User: The target is a putative pterin-4-alpha-carbinolamine dehydratase from Bacteroidota.

Target sequence: MKPVLTDSELHLAIPTLKAWKIENDHLVKHFRFDDFSEAFAFMSRVALLSEKLNHHAHWLAVYNKVSLSLQTHEAGGITEKDLEFARMVDDFAD

Starting antibody Fv, numbered sequentially along each chain: VH: EVQLVESGGGLVQPGGSLRLSCAASGYTFKSYIMHWVRQAPGKGLEWIGGIVARNGQTIFSPKFKGRFTISADTSKNTAYLQMNSLRAEDTAVYYCARGLVALLFAYWGQGTLVTVSS VL: DIQMTQSPSSLSASVGDRVTITCRASSSDKDIVVHWYQQKPGKAPKLLIYSASALESGVPSRFSGSRSGTDFTLTISSLQPEDFATYYCQQSSDTATFGQGTKVEIK

This is the structural model for those sequences.
Amino acid sequence: MKPVLTDSELHLAIPTLKAWKIENDHLVKHFRFDDFSEAFAFMSRVALLSEKLNHHAHWLAVYNKVSLSLQTHEAGGITEKDLEFARMVDDFAD
Amino acid sequence: EVQLVESGGGLVQPGGSLRLSCAASGYTFKSYIMHWVRQAPGKGLEWIGGIVARNGQTIFSPKFKGRFTISADTSKNTAYLQMNSLRAEDTAVYYCARGLVALLFAYWGQGTLVTVSS
Amino acid sequence: DIQMTQSPSSLSASVGDRVTITCRASSSDKDIVVHWYQQKPGKAPKLLIYSASALESGVPSRFSGSRSGTDFTLTISSLQPEDFATYYCQQSSDTATFGQGTKVEIK
Repeated sequence: MKPVLTDSELHLAIPTLKAWKIENDHLVKHFRFDDFSEAFAFMSRVALLSEKLNHHAHWLAVYNKVSLSLQTHEAGGITEKDLEFARMVDDFAD
Repeated sequence: EVQLVESGGGLVQPGGSLRLSCAASGYTFKSYIMHWVRQAPGKGLEWIGGIVARNGQTIFSPKFKGRFTISADTSKNTAYLQMNSLRAEDTAVYYCARGLVALLFAYWGQGTLVTVSS
Repeated sequence: DIQMTQSPSSLSASVGDRVTITCRASSSDKDIVVHWYQQKPGKAPKLLIYSASALESGVPSRFSGSRSGTDFTLTISSLQPEDFATYYCQQSSDTATFGQGTKVEIK
């Protein structure tokens, strides 16, 4: 099982991510799209990523807005699995 | 596969300058910190510093702050170590290393030798 | 800044021996994370253990790491011919600092 990251590790890692923040021991990012179709396309890619990594976010979608909230539940905190997920989500735009 | 290739090492006179390059491939360059670590012949490892390629933010070991600068060119997936006012004690193999988590050096290049002759 | 005092600086051992290498952090800051690397002559270091006790992918299970307060230990349970190398601990906080290294040699 991957270890929970320390505050120092998270502090150094956050600048490498594209606008992710730490809220309540979760790695959180909010997305806004032009319309529902674009939001759904994004969510579909997140779903495929979740299957590939066997790692699942809490997510909330309202029309053109999607919020992702990441944590490694079995570890009780943010681990490198959450960073990997976030990085791969960031790669969707690249 | 992650690959890191250092270049730019060589012989330089005391007081001189040298710029090392670290060409990276096999991963998203912007999403990780690239570090420089050196090792004088027969000696241990010293972390110099690192750069967040996405925004250019640097961190340095207190020993090296102000002596060397680190930069990155995201269009070339390359990090640089600029060394000025070189001394004999800067003779070392210089490695670049990519962190898995910030200061965890999971991937290393082959190293490039810098010799500062006096 | 945090110093890592690594001991011993060298040791001689035979194939099959149990080898223990220790590092002590100069600070009791509990955010200190320690990693272990193996380096063979002419090669770059190789990550073995991260976060004190987690085994890197592809590293044999004879390698293990542990932490007690500011003391960190790398253990090789049954030394193999390919394990003769220099080993380094490295603390990770807001900076990185390596121990001085431990050379493991054939007896």

Advisor: All structures and binding changes here come from computational prediction, not laboratory measurement.

User: The first trial changes VH tyrosine 32 to glutamine and VH arginine 54 to asparagine. What happens?

Advisor: Tyr32 rests against target Arg87, while Arg54 touches target Lys18 and hydrogen-bonds to the Thr16 backbone. The pair is predicted to be severely damaging. No reliable binding pose emerges, possibly because two supports disappear together.

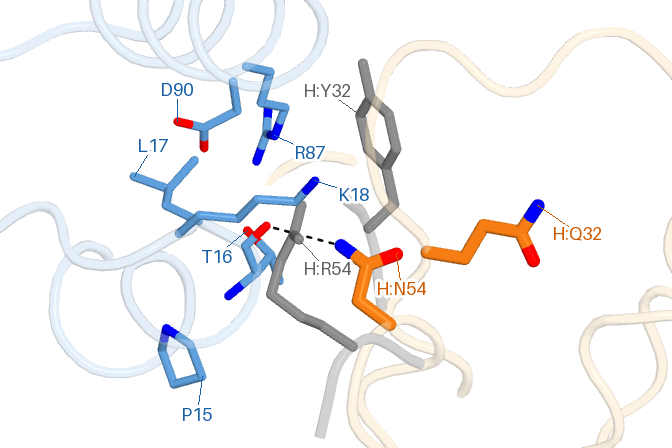
VH tyrosine 32 to glutamine and arginine 54 to asparagine, with old side chains gray, new ones orange, and target residues including Thr16, Lys18 and Arg87 blue. Only one of the repeated predictions is pictured each time, with dashes for its possible hydrogen bonds; only those that persist from model to model count as bonds in the text.

User: What about VH isoleucine 33 to proline with VH asparagine 55 to arginine?

Advisor: Ile33 lies against target Leu12 and Thr16, and Asn55 grazes target Pro15. The prediction is again very damaging. The antibody cannot be placed with confidence; proline may distort CDR-H1, though neither mutation is tested alone.

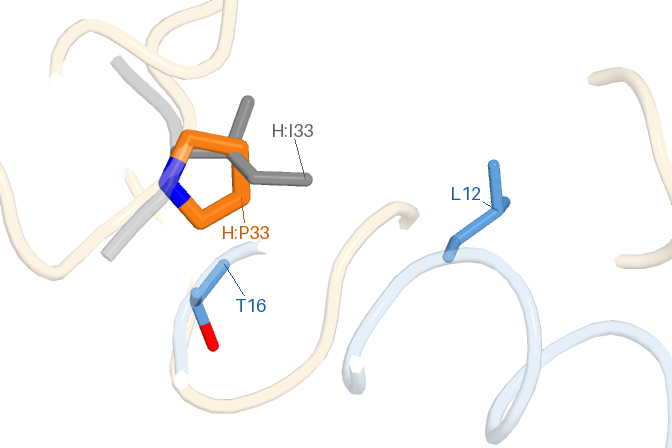
VH isoleucine 33 to proline, beside target Leu12 and Thr16.

User: And VH leucine 100 to lysine?

Advisor: This CDR-H3 leucine hydrogen-bonds through its backbone to target Arg87. Lysine is predicted to be advantageous and is kept. It forms a salt bridge with target Glu80, which probably outweighs repulsion from nearby target Lys2.

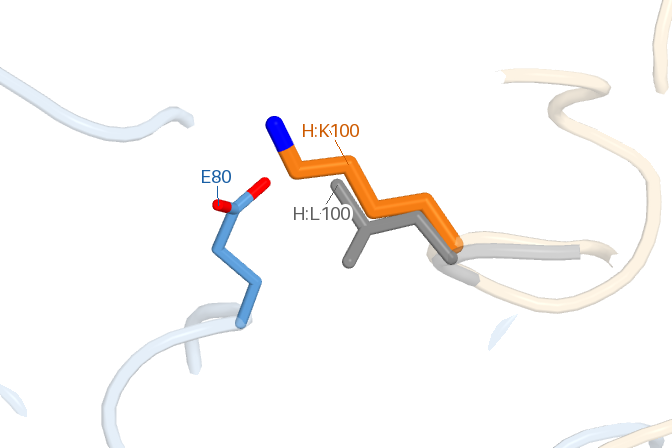
VH leucine 100 to lysine, with target Glu80.

User: On that design, how do VH valine 52 to isoleucine and VH leucine 104 to isoleucine fare?

Advisor: Val52 touches target Pro15 and Thr16; Leu104 has no consistent contact. The pair comes out as advantageous in the prediction, giving the best design so far. Ile52 keeps both partners, Ile104 brushes target Glu9, and VL Tyr50 gains packing and a hydrogen bond with target Glu80. The benefit may come from a subtle resettling of the interface.

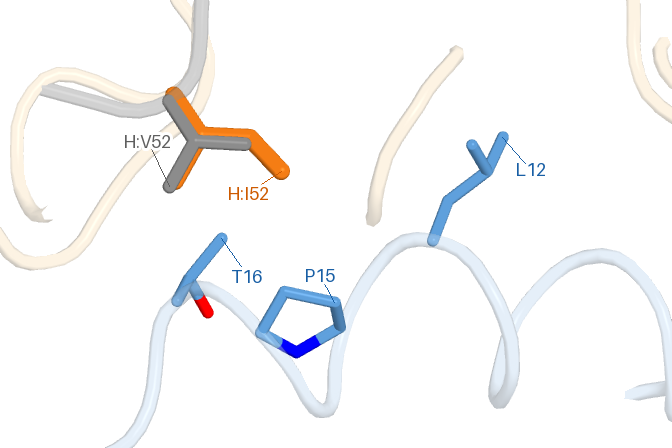
VH valine 52 to isoleucine, near target Leu12, Pro15 and Thr16.

User: Next, VH serine 31 to tryptophan and VH isoleucine 52 to phenylalanine?

Advisor: Ser31 makes backbone hydrogen bonds to target Thr16 and Arg87, and Ile52 meets target Pro15 and Thr16. Together the mutations are predicted to be damaging. Trp31 reaches target Asp91 and Phe52 reaches target Leu12, but the bond to Thr16 and several neighboring contacts vanish. The large rings may push the loops out of position.

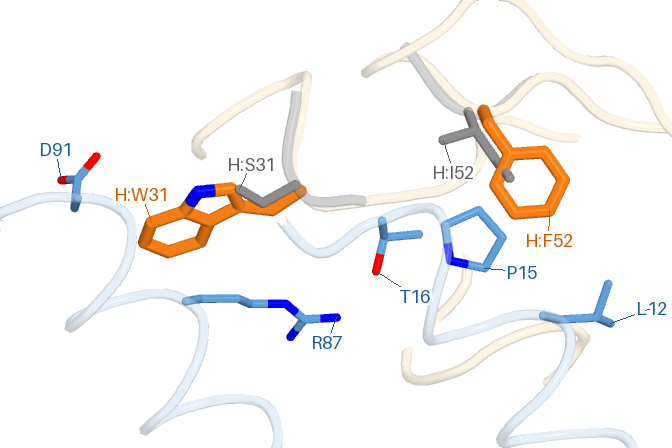
VH serine 31 to tryptophan and isoleucine 52 to phenylalanine, with target Leu12, Thr16, Arg87 and Asp91.

User: What of VH threonine 28 to arginine plus VH lysine 30 to arginine?

Advisor: The originals only skim target Asp91 and Thr16, respectively. The mutations are predicted to be tolerated, with essentially no change, and are not kept. Arg28 forms salt bridges with target Asp91 and Asp94, while Arg30 stays marginal. Water may compete with such peripheral charge pairs.

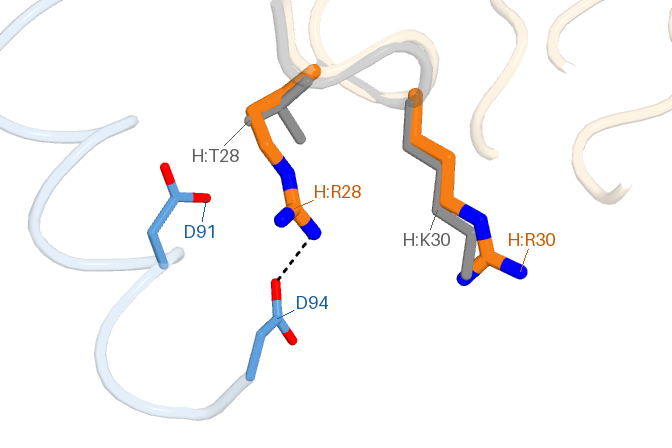
VH threonine 28 and lysine 30 to arginine, with target Asp91 and Asp94.

User: How about VH alanine 53 to isoleucine and VH leucine 103 to phenylalanine?

Advisor: Ala53 makes no lasting contact, and Leu103 leans on target Leu12. Predicted to be advantageous, both mutations join the best design so far. Phe103 stays on Leu12 and Ile53 remains unengaged. VH Ala102 gains target Glu9, while VH Ile52 and Ile59 lose target Thr16 and Leu12, respectively. The ring may cover Leu12 better, but its contribution is not isolated.

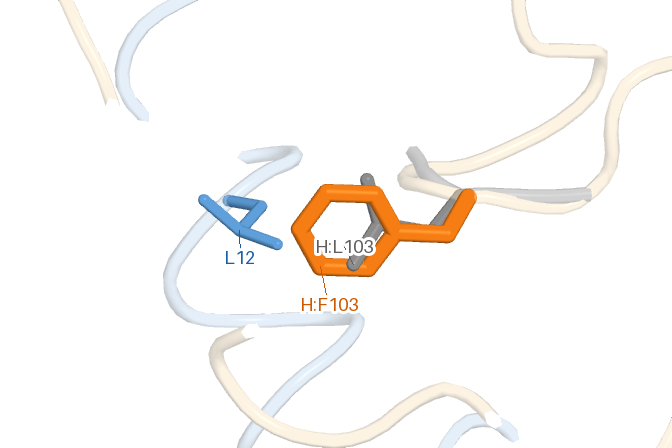
VH leucine 103 to phenylalanine, beside target Leu12.

User: And VH isoleucine 33 to valine with VL serine 92 to asparagine?

Advisor: Ile33 spans target Leu12 and Thr16, whereas Ser92 hardly reaches target Glu9. The computed effect is damaging. Asn92 now meets Glu9, but VH Val101 loses it, and the shorter Val33 misses Thr16. New contacts from VH Ile52 and Ile59 to Leu12 apparently do not compensate.

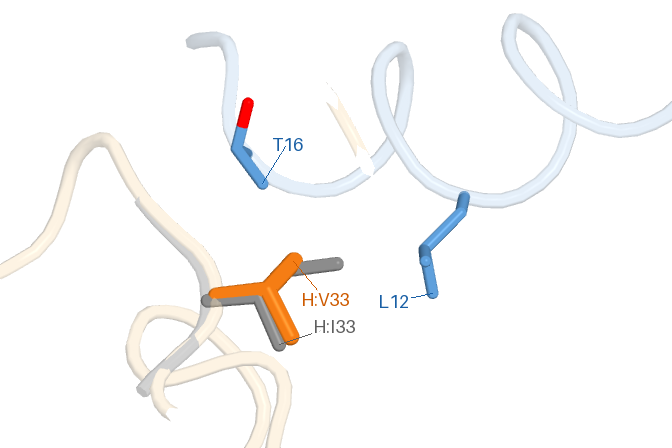
VH isoleucine 33 to valine, with target Leu12 and Thr16.

User: What follows from VH tyrosine 32 to glutamate and VH alanine 102 to leucine?

Advisor: Tyr32 contacts target Arg87, and Ala102 sits against target Glu9 and Leu12. This trial is predicted to be highly damaging. Glu32 forms a salt bridge with Arg87 and Leu102 adds target Ala13, yet VH Ser31, Ile33 and Val101 each lose a contact. Leucine may wedge the surfaces apart.

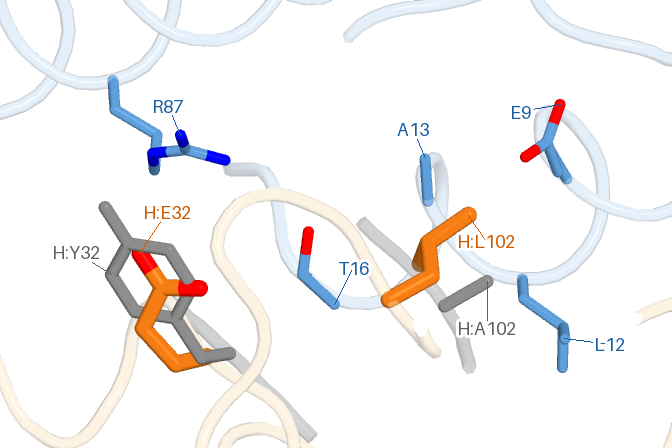
VH tyrosine 32 to glutamate and alanine 102 to leucine, with target Glu9, Leu12, Ala13 and Arg87.

User: And VH alanine 102 to tyrosine alone?

Advisor: Replacing that alanine against target Glu9 and Leu12 is predicted to be severely damaging. Tyr102 retains only Leu12, which VH Ile33 no longer touches. Both substitutions at 102 fit the idea that this helix leaves room for only a small side chain.

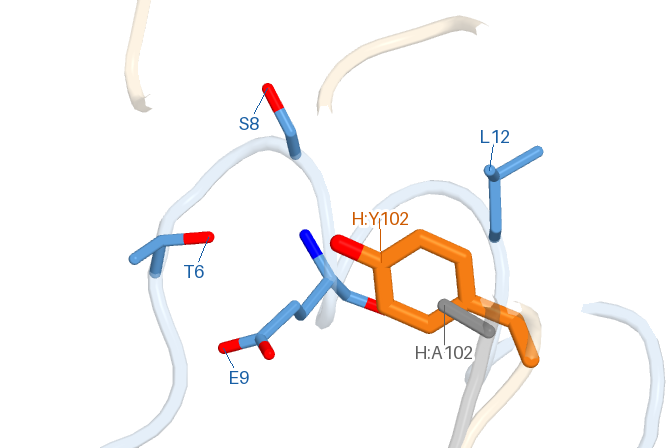
VH alanine 102 to tyrosine, near target Thr6, Ser8, Glu9 and Leu12.

User: What about VH isoleucine 52 to lysine with VH asparagine 55 to tyrosine?

Advisor: Ile52 presses on target Pro15, which Asn55 just brushes. The modelled result is strongly damaging. Both new residues contact Pro15, but VH Val101 loses target Glu9 and VL Tyr50 loses its packing against target Glu80. A charge beside nonpolar proline, or tyrosine's bulk, could be responsible.

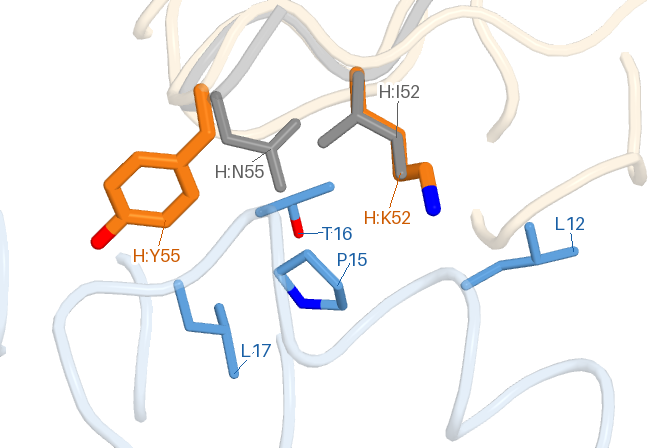
VH isoleucine 52 to lysine and asparagine 55 to tyrosine, around target Pro15 and Thr16.

User: Next, VH glutamine 57 to glutamate and VL aspartate 31 to glutamate?

Advisor: Gln57 has no stable partner, and Asp31 hydrogen-bonds to target Ser8. Predicted binding is about unchanged, so the pair is tolerated but not adopted. Glu57 stays unengaged, while Glu31 trades the bond for contact with target Thr6, near the negative Asp7. These effects may cancel or simply matter little.

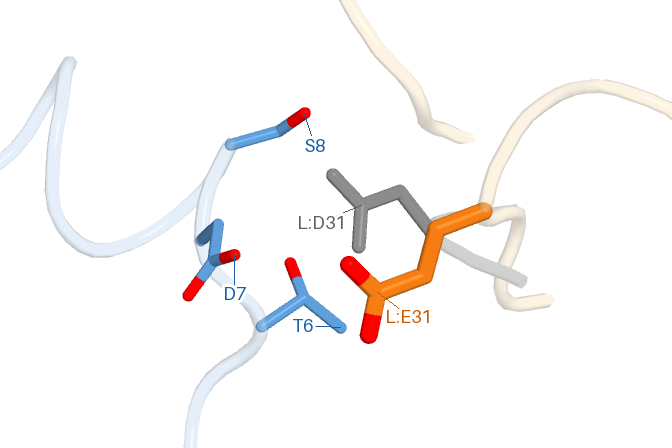
VL aspartate 31 to glutamate, with target Thr6, Asp7 and Ser8.

User: How do VH tyrosine 32 to tryptophan and VH arginine 54 to methionine do?

Advisor: Tyr32 meets target Arg87; Arg54 lies along target Thr16, Leu17 and Lys18, bonding to the Thr16 backbone. The combination is predicted to be damaging. Trp32 keeps Arg87, and Met54 touches Thr16 and Lys18 without the hydrogen bond. VH Ser31 also loses its bond to Thr16, suggesting that packing cannot replace these polar links.

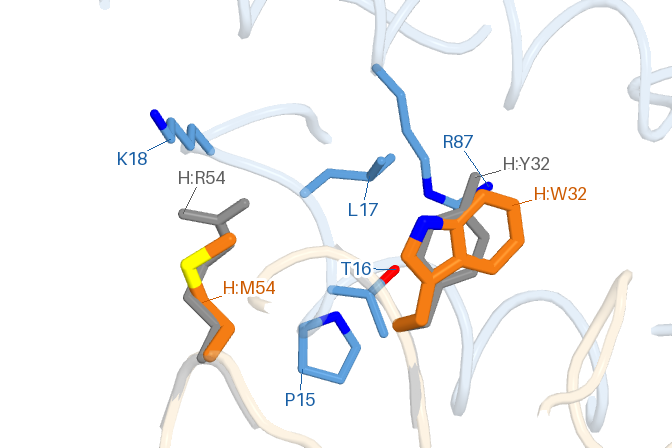
VH tyrosine 32 to tryptophan and arginine 54 to methionine, with target Thr16, Lys18 and Arg87.

User: And VH tyrosine 32 to arginine with VL aspartate 31 to tyrosine?

Advisor: The originals engage target Arg87 and Ser8, respectively. A damaging effect is predicted. Arg32 sets a positive charge against Arg87, and Tyr31 gives up the Ser8 bond to touch target Asp7. Repulsion is a plausible cause, though VL Tyr50 also loses packing against target Glu80.

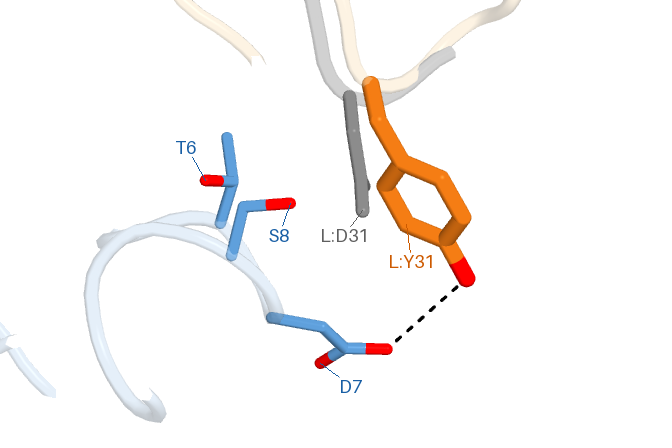
VL aspartate 31 to tyrosine, beside target Thr6, Asp7 and Ser8.

User: What about VH arginine 54 to asparagine and VL tyrosine 50 to phenylalanine?

Advisor: Arg54 covers target Thr16 through Lys18, while framework Tyr50 touches target Pro3 and hydrogen-bonds to Glu80. The pair is predicted to be very damaging. Asn54 bonds only to the target Pro15 backbone, and Phe50, lacking the hydroxyl, keeps only Pro3. Either loss could explain the drop.

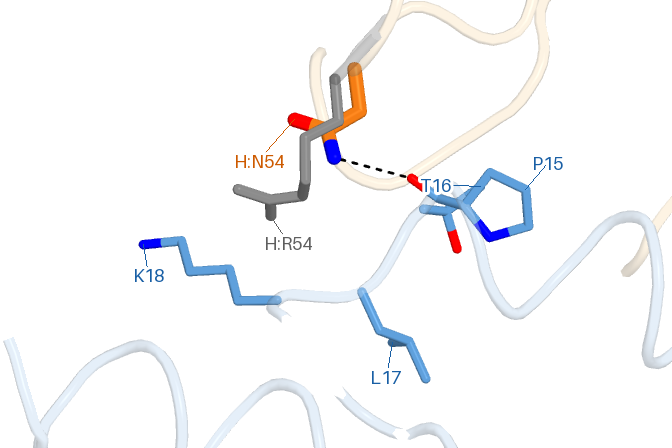
VH arginine 54 to asparagine, with target Pro15 through Lys18.

User: Which design is best overall?

Advisor: It combines five VH mutations: valine 52 to isoleucine, alanine 53 to isoleucine, leucine 100 to lysine, leucine 103 to phenylalanine and leucine 104 to isoleucine. Together they are predicted to be highly advantageous over the start, with a confidently modelled interface.

Final sequence: VH: EVQLVESGGGLVQPGGSLRLSCAASGYTFKSYIMHWVRQAPGKGLEWIGGIIIRNGQTIFSPKFKGRFTISADTSKNTAYLQMNSLRAEDTAVYYCARGKVAFIFAYWGQGTLVTVSS VL: DIQMTQSPSSLSASVGDRVTITCRASSSDKDIVVHWYQQKPGKAPKLLIYSASALESGVPSRFSGSRSGTDFTLTISSLQPEDFATYYCQQSSDTATFGQGTKVEIK

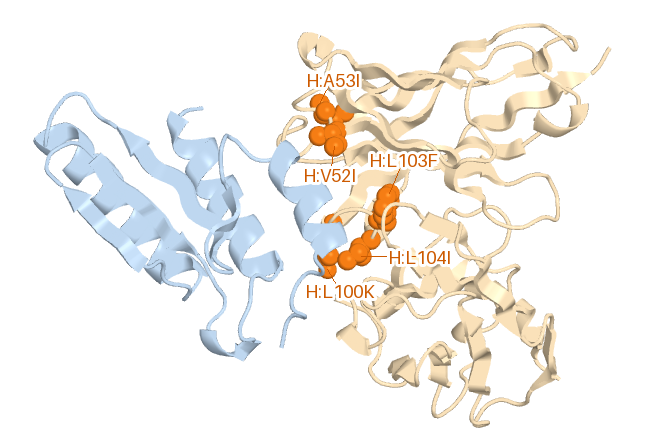
The final complex, with the target pale blue, the antibody pale orange and mutated side chains as orange spheres.

User: What does this target want from a binder?

Advisor: The predictions favor nonpolar cover for target Leu5, Leu12, Pro15 and Leu83, supplied by VH Ile33, Ile52, Val101 and Phe103, with a small alanine at VH 102. Target Glu80 suits a positive side chain at VH 100 and probably the hydroxyl of VL Tyr50. They also favor keeping VH Tyr32 against target Arg87, and VH Ser31 and Arg54 hydrogen-bonded to target Thr16, although that evidence comes from paired mutations.

They argue most directly against bulk at VH 102, and more tentatively against large rings at VH 31 and 52, charge at VH 32 and 52, and proline or a shorter side chain at VH 33. Extra salt bridges to target Asp91 and Asp94 bring no predicted gain.